# Side-chain changes in a minibinder against a DUF937 protein

The starting design was a 70-residue minibinder whose two helices lay against a largely helical face of a DUF937 domain-containing protein from Noviherbaspirillum. All structures and binding effects described here were computed, not measured.

Target sequence: MSRENDVSALLQQYAAETGVRSVQKVEQDFVEVAQQVPSETLTHGLSEAIHSDQTPSFGQMVGESFERGDSRQRAGMLKELLDAAGPAAARPLIDNGVLPAAPDHPETTGLVDSELAGRLQSSLVEQLAYEAAQENPSVIDRMSSLYAEDPELGKTLGGVALSVALGKMAEKR

Starting binder sequence: MRRKLTEEEIQEIEDEIVMHEILLDHFREVYRAWRREGQSEEDLRKARDLIRWHKREIERLERILEEDRQ

The two are predicted to dock like this:
Amino acid sequence: MSRENDVSALLQQYAAETGVRSVQKVEQDFVEVAQQVPSETLTHGLSEAIHSDQTPSFGQMVGESFERGDSRQRAGMLKELLDAAGPAAARPLIDNGVLPAAPDHPETTGLVDSELAGRLQSSLVEQLAYEAAQENPSVIDRMSSLYAEDPELGKTLGGVALSVALGKMAEKR
Amino acid sequence: MRRKLTEEEIQEIEDEIVMHEILLDHFREVYRAWRREGQSEEDLRKARDLIRWHKREIERLERILEEDRQ
């Protein structure tokens, strides 16, 4: 009995698009595979999925992932996106409300980060990711690596993206 | 006053400071680029307001950490 064959068999199921799976099952499979394959393999599968026509846009996936991440994960994502986008990111961030909604009276808020995170909504991060990819397409590979190194964050990319990525990994020997 | 912050609360504050520092550095670069490009005074003011906001938040959060250490 070989556990190596268990992972390979699972990936082949995703490549063949057989079976009906809940989002929770896909997320569990992704995390399990991430624990058993090299990070570089996972990065490649994620990058291929993002470049394919089978997934939601890069911006949509990053925006949803940002909403679900904790503060450290969000900071890491933001750093990569801003580095790639440079000054091109400024207009949407400034015009679409990076500023706190109630700057005069934050007296009831113990942590400003939760209000700032609320203002950096998935739609704003989606726009930022779009700009970053336009300015520096390598950001897709860098973000894929970030997700591969942190599979608990990576599973927040959504069931479709994860299913496609797992299928792409089966194609790589 | 008076309750000591947990290690988790301290880590969250430190992570928030990092996030503000990232945005502060970004908007400083924006301000310089927009100034060179001749962007409107209103746009320059918006960028400067964001720089000031993040700077104030970093200072506030650092004060919370400093007071907790005493």

Along the binder's first helix, M19, I22, L23 and H26 covered the target from R74 to L82, while F27, V30, A33 and W34 met it between P87 and I94. From the second helix, D43 formed a salt bridge with target R91, K46 and L50 touched target I94, and W53 rested on target P100.

Each mutant was made from, and compared with, the working design, meaning the best one up to that point. All changes refer to binder residues.

## D15->E

D15, in the first helix, lay against target R72. Lengthening it to glutamate was predicted to be deleterious, and the change was dropped. No reliable pose emerged. Since the charge was preserved, the extra length may have been hard to accommodate.

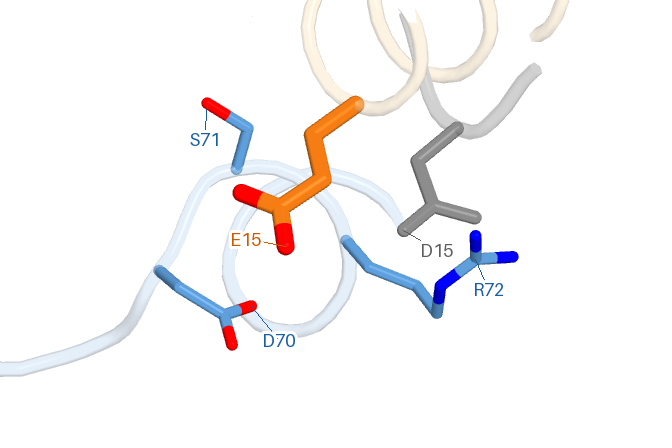
D15->E near target S71 and R72, with the old side chain in gray, the new one in orange and target residues in blue. The close-ups each come from a single predicted structure, whose polar contacts are dashed; the text follows the consensus of the predictions, so the two can differ.

## I10->V, M19->R, H26->N and W53->R

I10 had no consistent target contact, whereas M19 touched target R74 and A75, H26 touched L82, and W53 touched P100. Predicted affinity was far lower, and the mutant was discarded. It could not be placed with confidence. Arginines at nonpolar contacts, one beside target R74, were plausible liabilities, but no single change could be blamed.

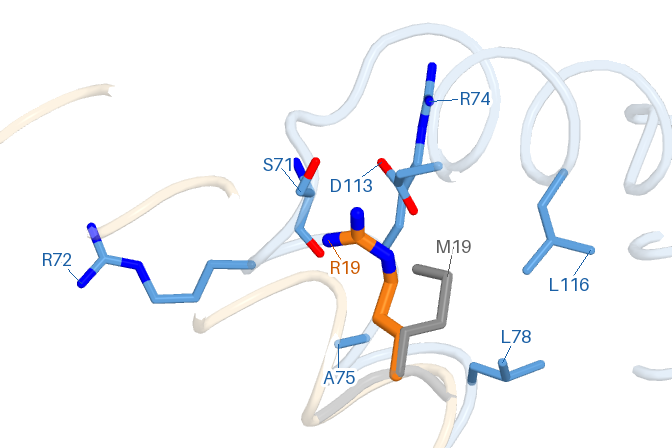
M19->R overlaid on the earlier design's pose, near target R74, A75 and L78.

## E16->K and V30->I

In the first helix, E16 sat against the like-charged target D113, and V30 against target A90. The mutant was predicted to bind more weakly and was set aside. Its pose was uncertain, leaving it unclear why a seemingly favorable charge reversal did not help, or whether the larger isoleucine was responsible.

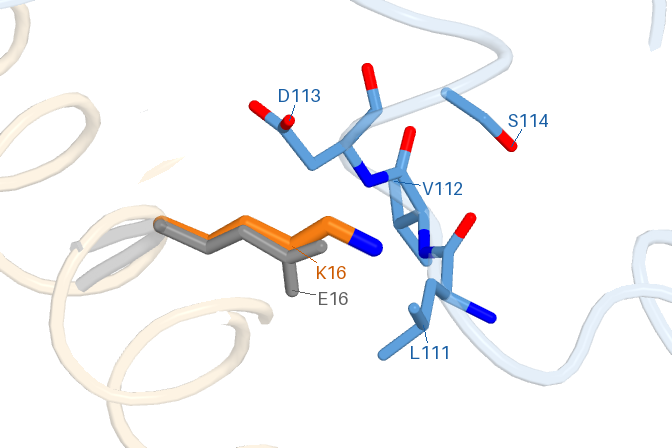
E16->K overlaid on the earlier design's pose, near target D113 and S114.

## D15->R and R60->K

D15 contacted target R72, while R60, in the second helix, only grazed target G110 and V112. The pair was predicted to be strongly deleterious and was not kept. No dependable pose was found. A long, positive side chain beside target R72 could have been repelled, although its effect was not separated from that of R60->K.

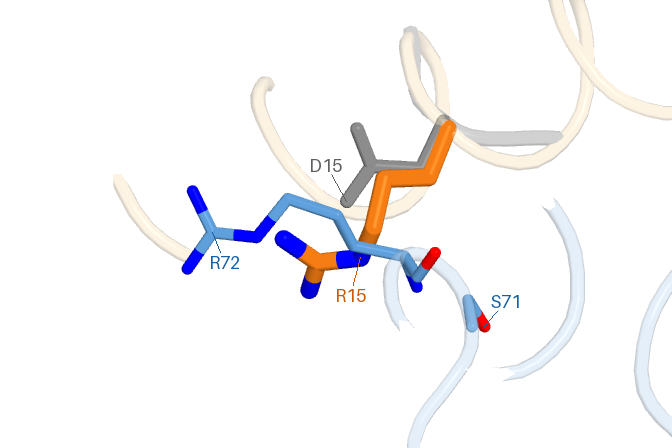
D15->R overlaid on the earlier design's pose, near target S71 and R72.

## I22->S

I22, midway along the first helix, rested on target A75 and K79. With serine, predicted affinity was lower, so isoleucine stayed. The binding mode was unresolved, but a small polar residue probably covered this surface poorly.

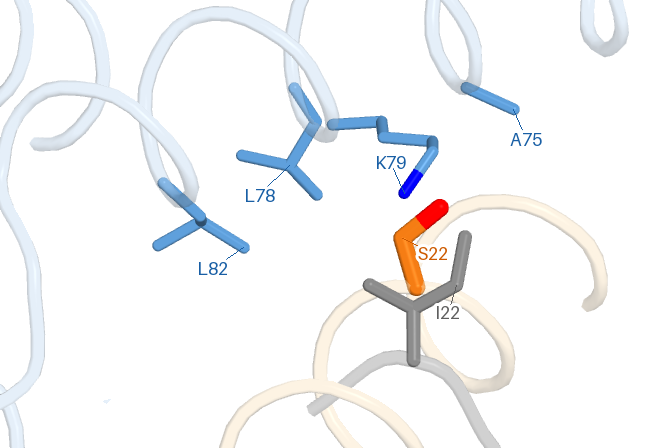
I22->S among target A75, L78, K79 and L82.

## I22->V and W53->Y

This mutant altered both I22, beside target A75 and K79, and W53, on the loop residue P100 of the target. It was predicted to bind much more tightly and became the working design. V22 met target L78 and K79, and Y53 touched L111 as well as P100. Binder M19 also gained contact with target L78, and binder F27 with target A90. Smaller side chains that retained nonpolar surface may have let the helices seat better, though neither change was tested alone.

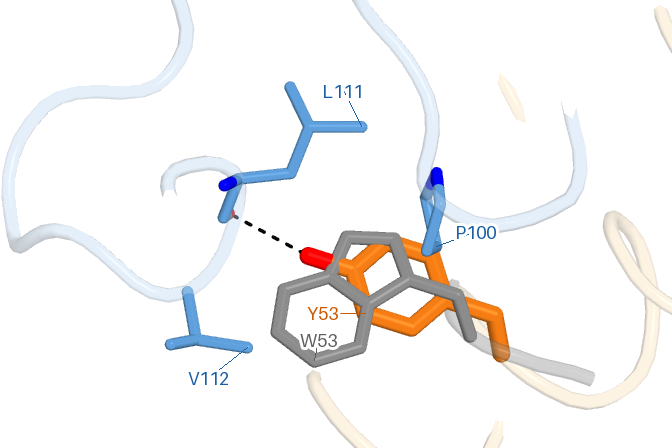
W53->Y beside target P100, L111 and V112.

## D49->W

D49, in the second helix, made no steady contact with the target. Tryptophan was predicted to be strongly deleterious and was rejected. It reached target P100, A102 and P103, but binder M19 lost target L78. Added bulk at the edge may have disturbed the central packing.

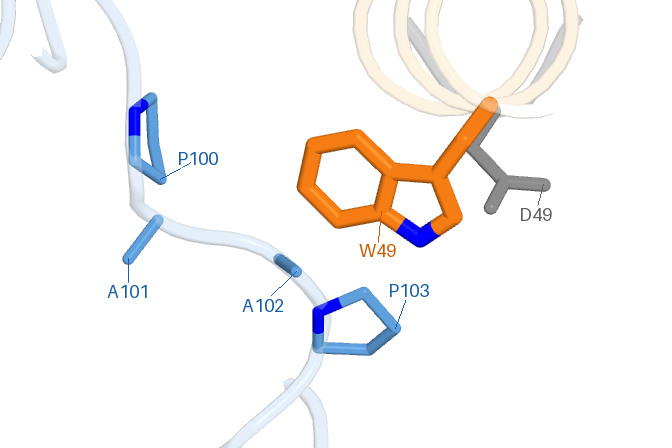
D49->W beside the target stretch from P100 to P103.

## D15->G

In the working design, D15 touched target S71 and formed a salt bridge with R72. Glycine was predicted to be beneficial and was carried forward. G15 only brushed the target, but binder E12 gained hydrogen bonds to target S71, including a backbone bond, and binder V18 met target A75. Room for close approach seemed to matter more than the salt bridge, consistent with the poorer predictions for mutants carrying glutamate or arginine here.

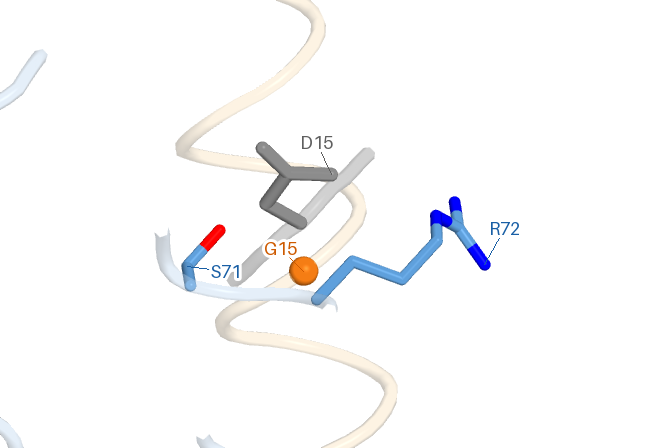
D15->G beside target S71 and R72.

## L5->Y

L5, in the loop before the first helix, had no persistent target contact. The change was predicted to be neutral, and leucine was retained. Tyrosine did not engage the target either, which probably explains the similar result.

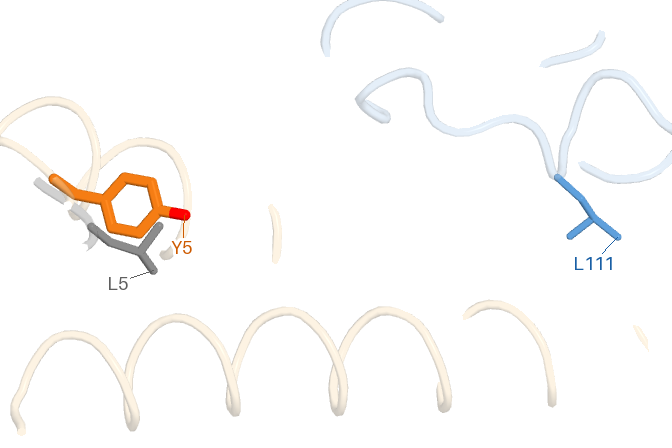
L5->Y shown with target L111.

## L23->F

L23, in the middle of the first helix, contacted target L78 and L116. With phenylalanine, the binder was predicted to bind far more weakly, and the change was dropped. F23 touched target L78 and L82, the pose shifted, and binder E12 lost its backbone hydrogen bond to target S71. The ring apparently fitted this site less well than leucine.

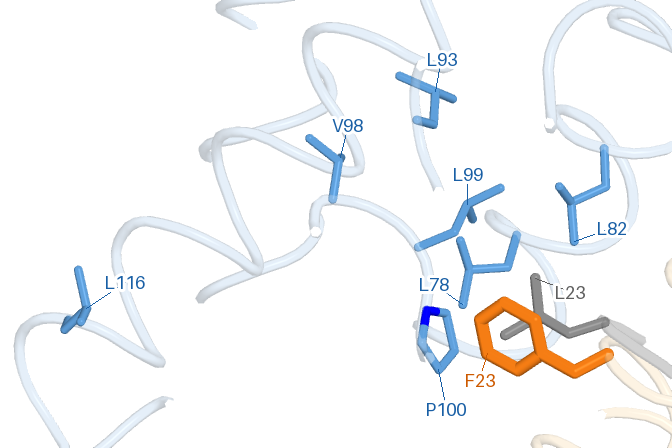
L23->F among target L78, L82, L93 and L116.

## L23->D

The same leucine, against target L78 and L116, was next replaced with aspartate. Predicted affinity was far lower, so L23 remained. No credible pose was obtained. Burying a charge among leucines would be costly, and both substitutions suggested a site selective for shape as well as hydrophobicity.

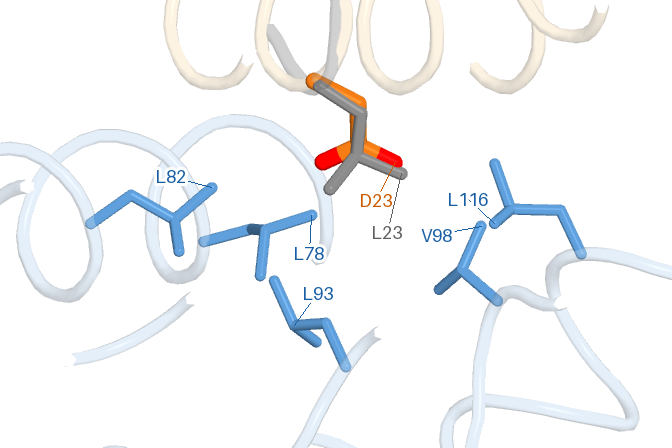
L23->D overlaid on the earlier design's pose, near target L78, L93 and L116.

## E16->I

E16 now lay against target S114. Isoleucine was predicted to be beneficial and entered the working design. It touched target S71 and V112 only lightly, so new packing explained little. Removing a charge near the acidic target D113 may have helped, although the earlier lysine mutant, which also altered V30, gave no support to a simple charge explanation.

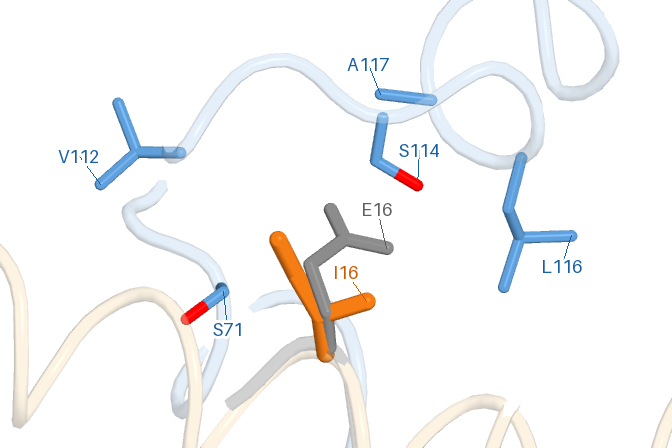
E16->I near target S71, V112 and S114.

## F27->L

F27, in the first helix, spanned target A90, L93 and I94. The leucine mutant was predicted to bind more weakly and was not adopted. L27 kept only target L93. Although binder H26 gained target G86, binder H20 and L23 lost target L116, and binder L50 lost target L99. The ring probably both filled this patch and steadied the wider interface.

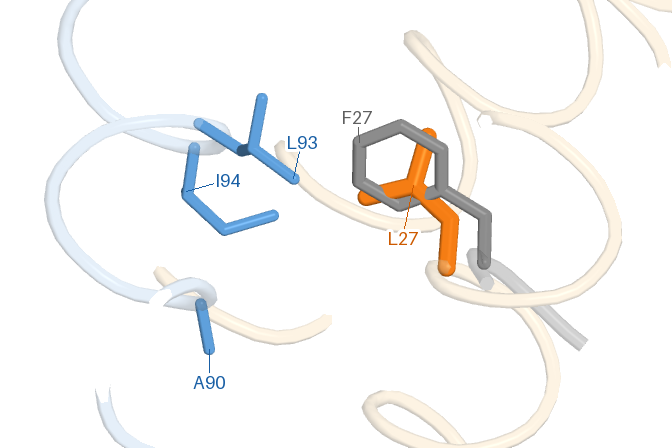
F27->L against target A90, L93 and I94.

## H20->Y, L23->S, H26->L and V30->Y

Along the first helix, H20 touched target L116, L23 touched L78 and L116, H26 touched L82, and V30 touched P87 and A90. The combination was predicted to be strongly deleterious and was discarded. Its placement was unreliable. Losing L23 was a likely contributor, given the single changes there, but the others could not be judged individually.

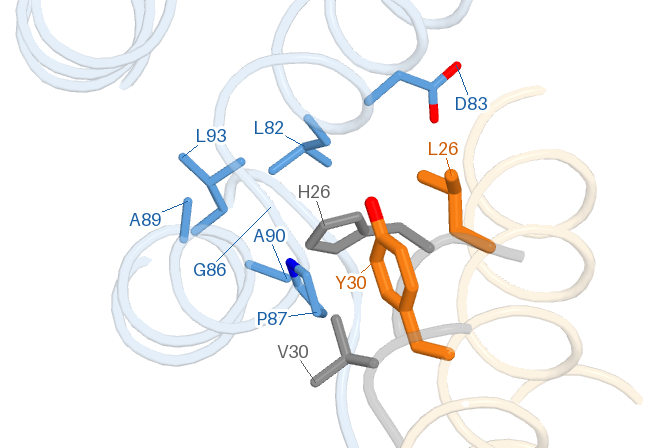
V30->Y and H26->L near target L82, P87 and A90.

## Q11->K, E12->D, V18->A and L50->A

Q11 grazed target S71 and R72, E12 hydrogen-bonded to S71, and V18 rested on A75. In the second helix, L50 contacted target I94, V98 and L99. Predicted affinity was higher, and all four changes were kept. D12 preserved the hydrogen bonds, K11 and A18 only skimmed target S71 and A75 respectively, and A50 retained target L99. Binder L23 gained target L93. Trimming side chains may have let the center settle closer, but no change was isolated.

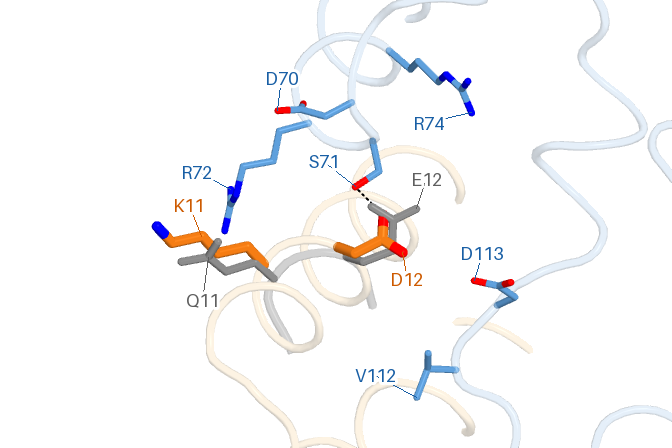
E12->D and Q11->K near target D70, S71 and R72.

## The resulting design

The best design carried Q11->K, E12->D, D15->G, E16->I, V18->A, I22->V, L50->A and W53->Y. It had a confidently modelled interface and was predicted to bind much more tightly than the starting design.

Final binder sequence: MRRKLTEEEIKDIEGIIAMHEVLLDHFREVYRAWRREGQSEEDLRKARDAIRYHKREIERLERILEEDRQ

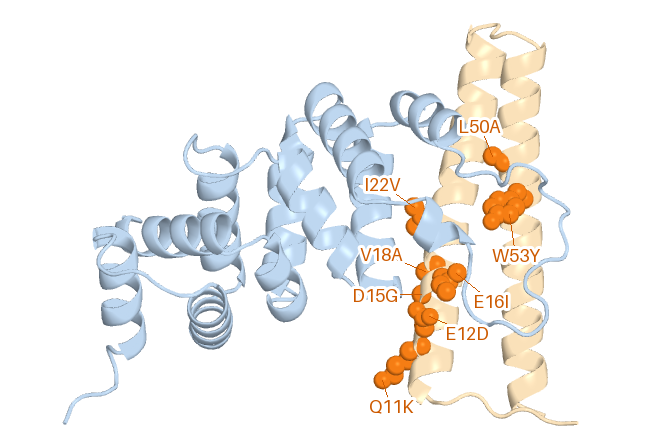
The final complex, with the target in pale blue, the binder in pale orange and side chains that differ from the start as orange spheres.

## What the predictions favor

The predictions favored a closely fitted hydrophobic center, with binder L23 against target L78, L93 and L116, and the aromatic F27 across target A90, L93 and I94. Binder M19, V22, V30 and W34 extended this nonpolar surface, and Y53 covered target L99 and P100 while hydrogen-bonding to R119.

Near target S71, they favored glycine at binder position 15, isoleucine over glutamate at 16, and a hydrogen-bonding residue at 12. Salt bridges from binder E14 to target R72 and from binder D43 to target R91 flanked the center, though neither was tested directly. Alanines at 18 and 50 were supported only as part of a group.

The predictions argued against long charged side chains at binder position 15, serine at 22, phenylalanine or aspartate at 23, leucine at 27 and tryptophan at 49. Overall, they favored preserving the central packing and trimming around it over adding bulk to reach more of the target.